Designing a minibinder against a Cocleimonas virulence factor

A tryptophan on a beta strand, lying between a hydrophobic patch and a run of acidic residues, was the landmark of this site. The target was a CvfA/B/C family virulence factor from Cocleimonas, possibly just one domain of it. All structures and binding effects described here were predicted by computation, and none is an experimental result.

Target sequence: MPKIVIIYWRDIPSQVTVQEGRKRAKKLLPARFQEAIDRAAMRAKKIDSDAYLEDWKRTNTKQEGDINELVESVANQIEAEFTDEKLDSIVRNKGLLPENTDQANPGGDA

Starting binder, 72 residues: QTKIEKIIEKAKPKVLKAAKKSGRKPARIAVDEVIQDLLLYLADDDDEEDEEGAKAVLKYVFKQLREIIKSV

Here is the predicted structure of the unmutated complex.
Amino acid sequence: MPKIVIIYWRDIPSQVTVQEGRKRAKKLLPARFQEAIDRAAMRAKKIDSDAYLEDWKRTNTKQEGDINELVESVANQIEAEFTDEKLDSIVRNKGLLPENTDQANPGGDA
Amino acid sequence: QTKIEKIIEKAKPKVLKAAKKSGRKPARIAVDEVIQDLLLYLADDDDEEDEEGAKAVLKYVFKQLREIIKSV
Repeated sequence: MPKIVIIYWRDIPSQVTVQEGRKRAKKLLPARFQEAIDRAAMRAKKIDSDAYLEDWKRTNTKQEGDINELVESVANQIEAEFTDEKLDSIVRNKGLLPENTDQANPGGDA
Repeated sequence: QTKIEKIIEKAKPKVLKAAKKSGRKPARIAVDEVIQDLLLYLADDDDEEDEEGAKAVLKYVFKQLREIIKSV
């Protein structure tokens, strides 16, 4: 069963990878996501610190399907969910969704 | 360790080019992309459950690449 891996910095996604055996399909999310992570990290004063690196995380889920179709489908869903306005809100909150704000530097593994 | 050095040497010219041509923000983003690749690579070896070693590798690579940005 294919494994879907999403990499985040705090609550901002950066890329999607789908793995099945030795096969992988990877897609970097659009530039606005990479730029949002950089902005959030600067607001959090985490650039050049261990805390910045500790906030990089990945999640794993499983879903049947063709890995190339899955990686595109998941990336499209993320792009639709994370509008420019939502990303800006998350950036202003130092990379955290509102429900995670009380957990500054959450050690949440996905 | 040799794989890590290869990753750094391959990434250095890319980060330097971004820093000189496009500025510090695009260069930082290029470094972040290397971190993402390392997270995938190190996760494949997570059968050994060496999270502390993985963090040390990330820290080392990050420092090496960010020094290039500072040098520009």

The binder's second helix supplied most of the interface, with Asp32, Ile35, Gln36 and Leu39 gathered around target Trp56. Its third helix met the target from Ile47 to Leu53. Each variant was built on, and compared with, the best design so far, called the reference. Mutations always refer to the binder.

Ile29Met + Gln36Asn + Leu40Pro + Asp44Glu was predicted to bind far more weakly than the start. No reliable complex emerged. Binder Gln36 had hydrogen bonded to target Ser14, Gln15 and Gln34, and Leu40 had covered target Val5, Ile7 and Thr17. A shorter amide and a mid-helix proline were both plausible culprits.

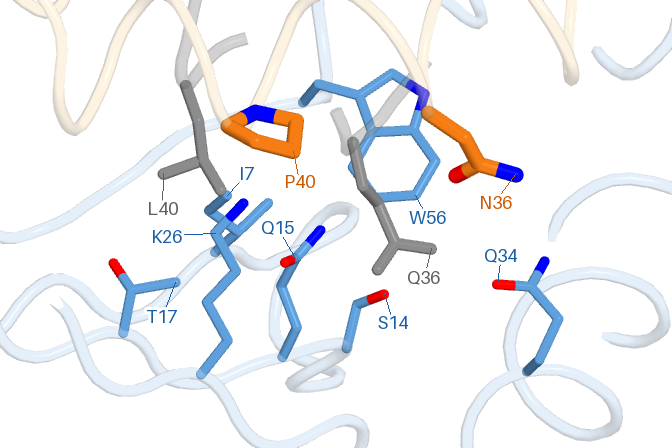
Gln36Asn and Leu40Pro near target Ile7, Gln15 and Thr17, with old side chains gray, new ones orange and target residues blue. These views use one predicted model apiece and draw its polar contacts as dashes; some don't hold up in repeat predictions, and the text doesn't count them.

Ala43Asp + Phe62Val + Arg66Asp was expected to reduce affinity. The new Asp43 formed salt bridges with target Lys3 and Arg58, but Val62 fell short of target Tyr52, and Asp66 gave up the arginine's pairing with target Asp48. Binder Arg28 also lost target Asp38. The losses apparently outweighed the gains.

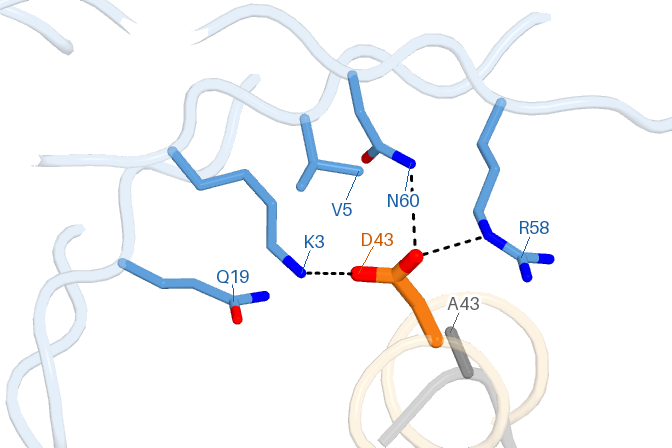
Ala43Asp beside target Lys3, Arg58 and Asn60.

For Leu39Ile + Leu58Lys + Val61Phe + Arg66Met, the prediction was weaker binding. Ile39 kept target Ile7 and Trp56 and added Arg58, while the salt bridges from binder positions 66 and 28 disappeared. Binder positions 58 and 61 had little or no target contact, so any harm there may have come through the fold.

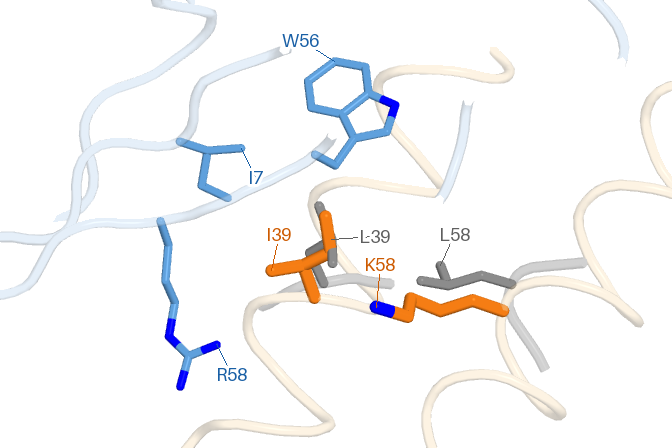
Leu39Ile and Leu58Lys, with target Ile7, Trp56 and Arg58.

Arg28Leu + Ile29Val + Gln36Met was expected to reduce affinity sharply, and the binder could not be placed with confidence. Leucine could not replace the salt bridge to target Asp38, nor methionine the glutamine's hydrogen bonds. These polar groups may have helped orient the helix.

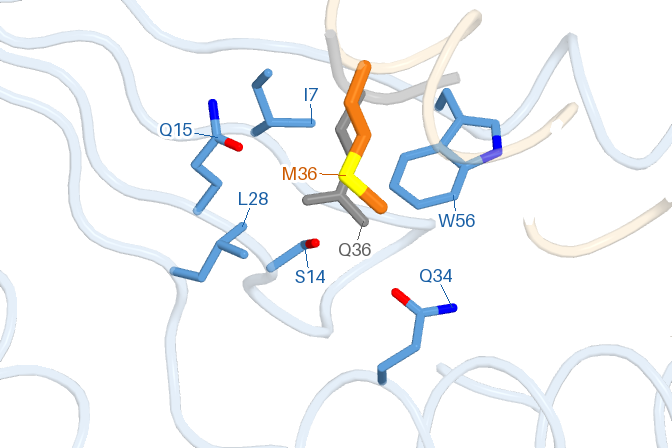
Gln36Met among target Ser14, Gln15, Gln34 and Trp56.

Lys25Tyr + Arg28His + Asp32His + Leu39Met was predicted to bind much more weakly, again without a dependable structure. It replaced both the arginine paired with target Asp38 and the aspartate hydrogen bonded to target Tyr52. Histidine, mostly neutral and differently shaped, was probably a poor substitute for either.

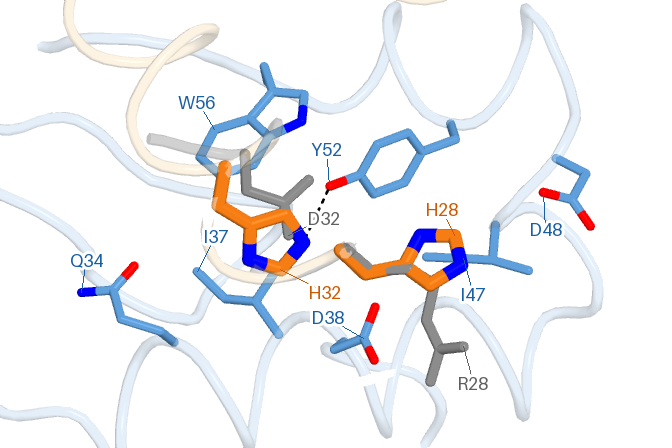
Asp32His and Arg28His near target Asp38, Tyr52 and Trp56.

Leu39Ile alone was predicted to bind more tightly and became the reference. Like leucine, isoleucine rested against target Ile7 and Trp56. Elsewhere, binder Lys25 gained target Asp38 and Ile35 lost Trp56. The contacts did not clearly explain the gain, but the result suggested that this mutation's earlier companions had caused that variant's decline.

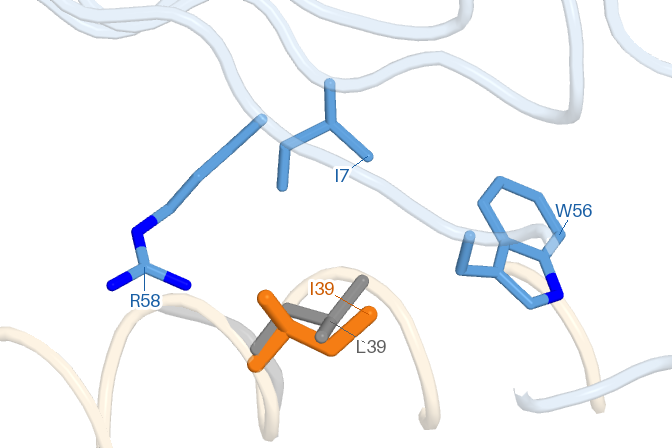
Leu39Ile against target Ile7, Trp56 and Arg58.

Lys25Arg + Asp44Met + Glu49Leu + Lys70Arg was expected to enhance affinity, and all four were carried forward. Arg25 made a salt bridge with target Asp38, which lysine had merely touched. Met44 surrendered salt bridges to target Lys3 and Arg24, and binder positions 49 and 70 made no lasting contact. The new ion pair was a likely contributor, though it was not isolated.

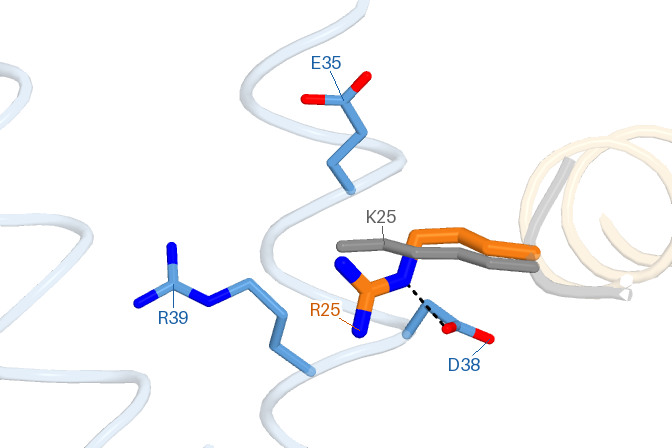
Lys25Arg beside target Glu35, Asp38 and Arg39.

With Arg25Pro, predicted binding became far weaker. Proline only grazed target Asp38, losing the salt bridge and the contact with target Arg39. This single mutation showed that the position mattered, although proline could also have disturbed the helix.

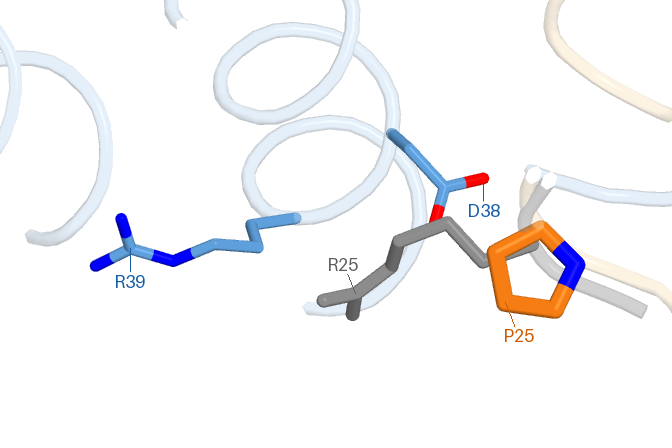
Arg25Pro near target Asp38 and Arg39.

Arg25Asn + Met44Gln + Phe62Tyr + Arg66Val was also predicted to bind much more weakly. Asn25 hardly reached target Asp38, and Gln44 made no stable contact. Tyr62 added a hydrogen bond to the backbone of target Asp48, whereas Val66 lost the salt bridge to that residue. Since asparagine is less disruptive than proline, the result pointed toward a need for charge and reach at position 25.

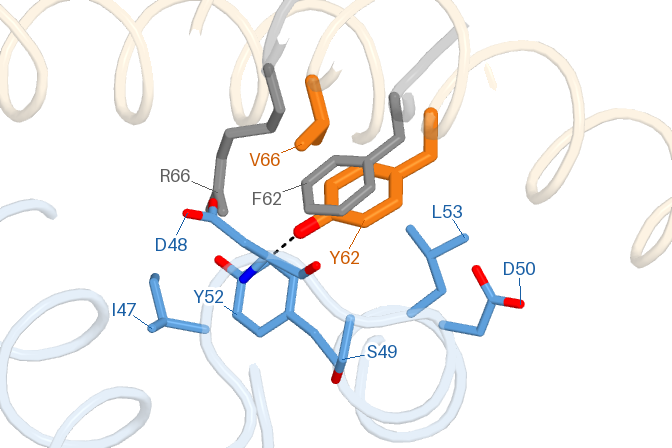
Phe62Tyr and Arg66Val near target Asp48, Tyr52 and Leu53.

A large drop in affinity was expected for Glu33Gln + Ile35Leu + Ile39Val. Gln33 settled against target Leu28 and Leu35 reached target Trp56. However, the smaller Val39 exchanged Trp56 for target Ile7 and Arg58, and binder Leu40 lost Ile7. The fit in this hydrophobic patch seemed sensitive to small changes in shape.

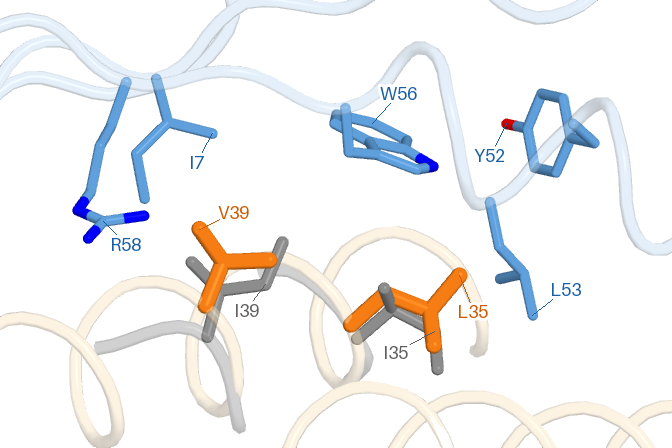
Ile39Val and Ile35Leu around target Ile7, Leu53 and Trp56.

Gln1Asn + Asp37Asn + Phe62Tyr + Arg66Met was predicted to bind more tightly and took over as the reference. Asn37 traded a salt bridge with target Lys26 for hydrogen bonds to Lys26 and Gln15. Tyr62 retained the ring's contacts with target Tyr52 and Leu53 while its hydroxyl could reach the Asp48 backbone. Met66 lay against target Asp48, and Asn1 stayed clear of the interface. Tyr62 and Met66 had each appeared in a losing variant, a reminder that a combined result does not judge every member.

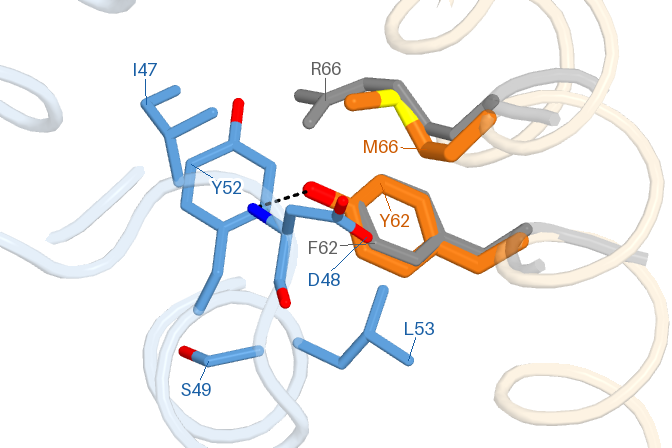
Phe62Tyr and Arg66Met beside target Ile47, Asp48 and Tyr52.

Ile69Val left predicted affinity essentially unchanged and was not kept. Neither side chain engaged the target.

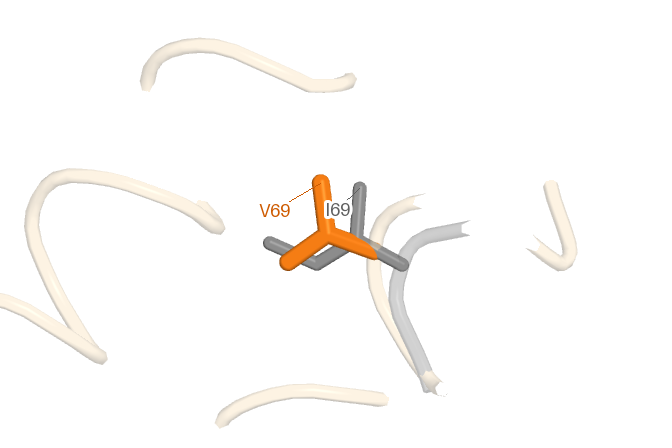
Ile69Val, with no target residue close enough to be drawn.

Arg25Asn + Met66Glu + Arg70Asp was expected to reduce affinity greatly, and yielded no trustworthy complex. In the reference, Arg25 paired with target Asp38, and Arg70 by then paired with target Asp48. The variant removed both positive charges and put acids where they would probably repel Asp48.

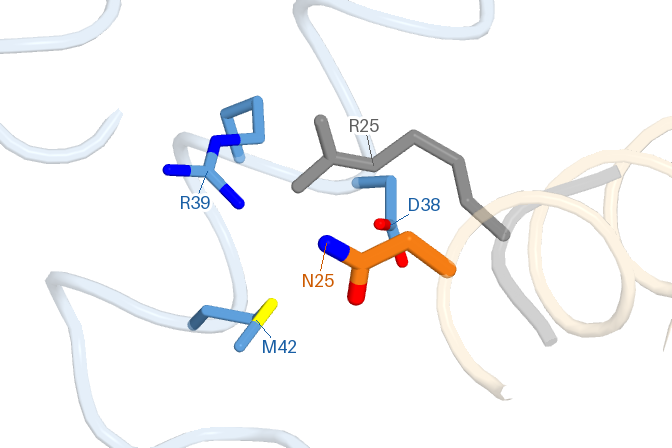
Arg25Asn near target Asp38, Arg39 and Met42.

Arg28Lys + Ile29Phe + Glu33Gln + Met44Phe was predicted to bind far more weakly. Lys28 preserved the salt bridge to target Asp38 but lost target Ile47, and Phe29 lost target Glu35. Gln33 leaned on target Leu28, and Phe44 spread onto target Val5 and Thr17. Meanwhile binder Tyr62 came away from target Asp48, perhaps because the bulkier rings shifted the binder.

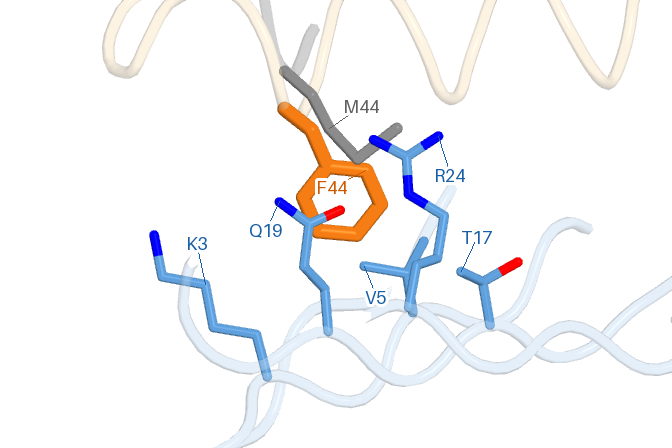
Met44Phe over target Val5, Thr17, Gln19 and Arg24.

Lys63Arg made no appreciable difference to predicted binding and was set aside. The arginine gained a salt bridge to target Asp50 while binder Lys59 lost its own, so one pairing seemed simply to replace another.

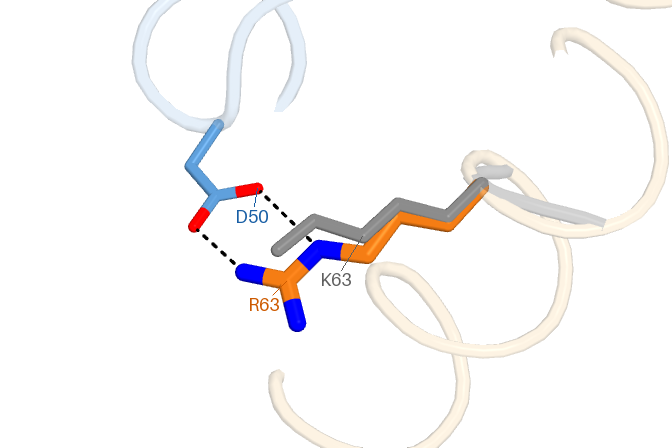
Lys63Arg beside target Asp50.

Lys6Gln + Asp46Gln + Lys63Arg was expected to enhance affinity and was adopted. None of the new side chains held a persistent target contact, but binder Asp45 gained a salt bridge to target Arg24. The benefit may have been indirect, perhaps through rearrangement of the binder loop carrying positions 45 and 46.

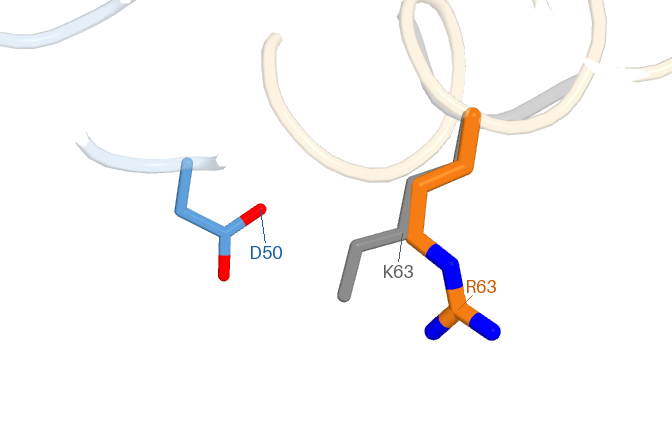
Lys63Arg with target Asp50 shown.

Ile29Arg + Leu40Glu + Met44Phe + Leu58Val was predicted to bind much more weakly. Arg29 left target Gln34 and Glu35 to pair with Asp38, Glu40 formed salt bridges with target Arg24 and Lys26, and Phe44 broadened its contacts. Val58 remained marginal. Yet position 40 lost target Ile7, and binder Gln36 lost both Ile7 and its hydrogen bond to target Gln15. New ion pairs apparently could not compensate for disturbing the center of the interface.

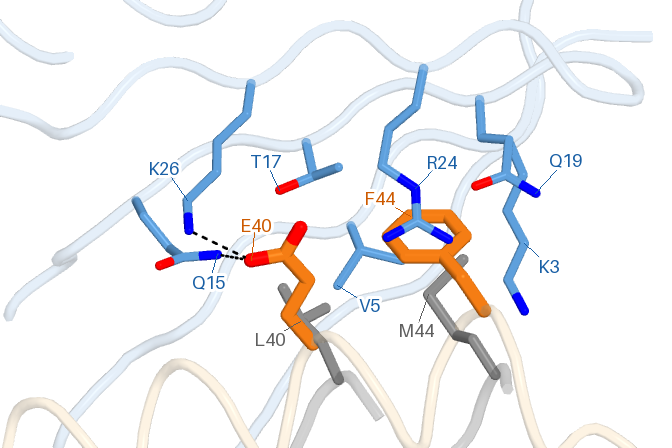
Leu40Glu and Met44Phe near target Thr17, Arg24 and Lys26.

The best design was therefore the reference produced by Lys6Gln + Asp46Gln + Lys63Arg. It also carried Gln1Asn, Lys25Arg, Asp37Asn, Leu39Ile, Asp44Met, Glu49Leu, Phe62Tyr, Arg66Met and Lys70Arg. It was predicted to bind far more tightly than the start, with a confidently modelled interface.

Final binder: NTKIEQIIEKAKPKVLKAAKKSGRRPARIAVDEVIQNLILYLAMDQDELDEEGAKAVLKYVYRQLMEIIRSV

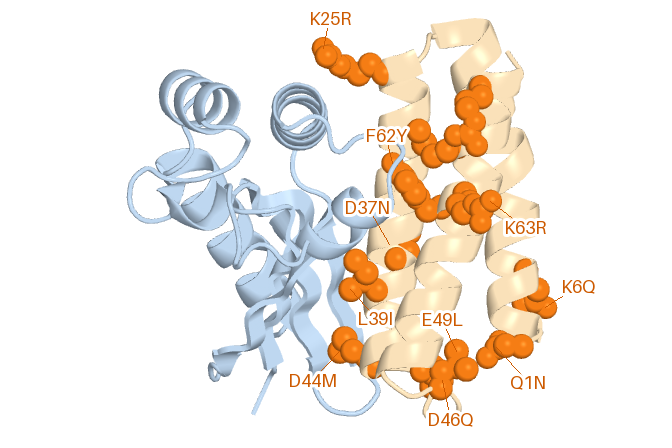
The final complex, with the target pale blue, the binder pale orange and side chains that differ from the start as orange spheres.

Overall, the predictions favored aliphatic side chains at binder positions 35, 39 and 40 over target Leu53, Trp56 and Ile7, with isoleucine preferred to leucine at 39. Alongside them, the best designs kept Ile29 against target Gln34 and Glu35, Asp32 bonded to target Tyr52, and Gln36 bonded to target Ser14, Gln15 and Gln34. Long positive side chains suited the target's acids: arginines at 25 and 28 for Asp38, and at 70 for Asp48. An aromatic ring at 62 suited target Tyr52 and Leu53, with tyrosine adding a backbone hydrogen bond.

The predictions disfavored proline in the binding helix, short neutral residues at 25, acids facing target Asp48, a charge at 40 and phenylalanine at 44. Only the preferences for Ile39 over leucine and Arg25 over proline rested on single mutations; the rest were inferred from combinations and contacts.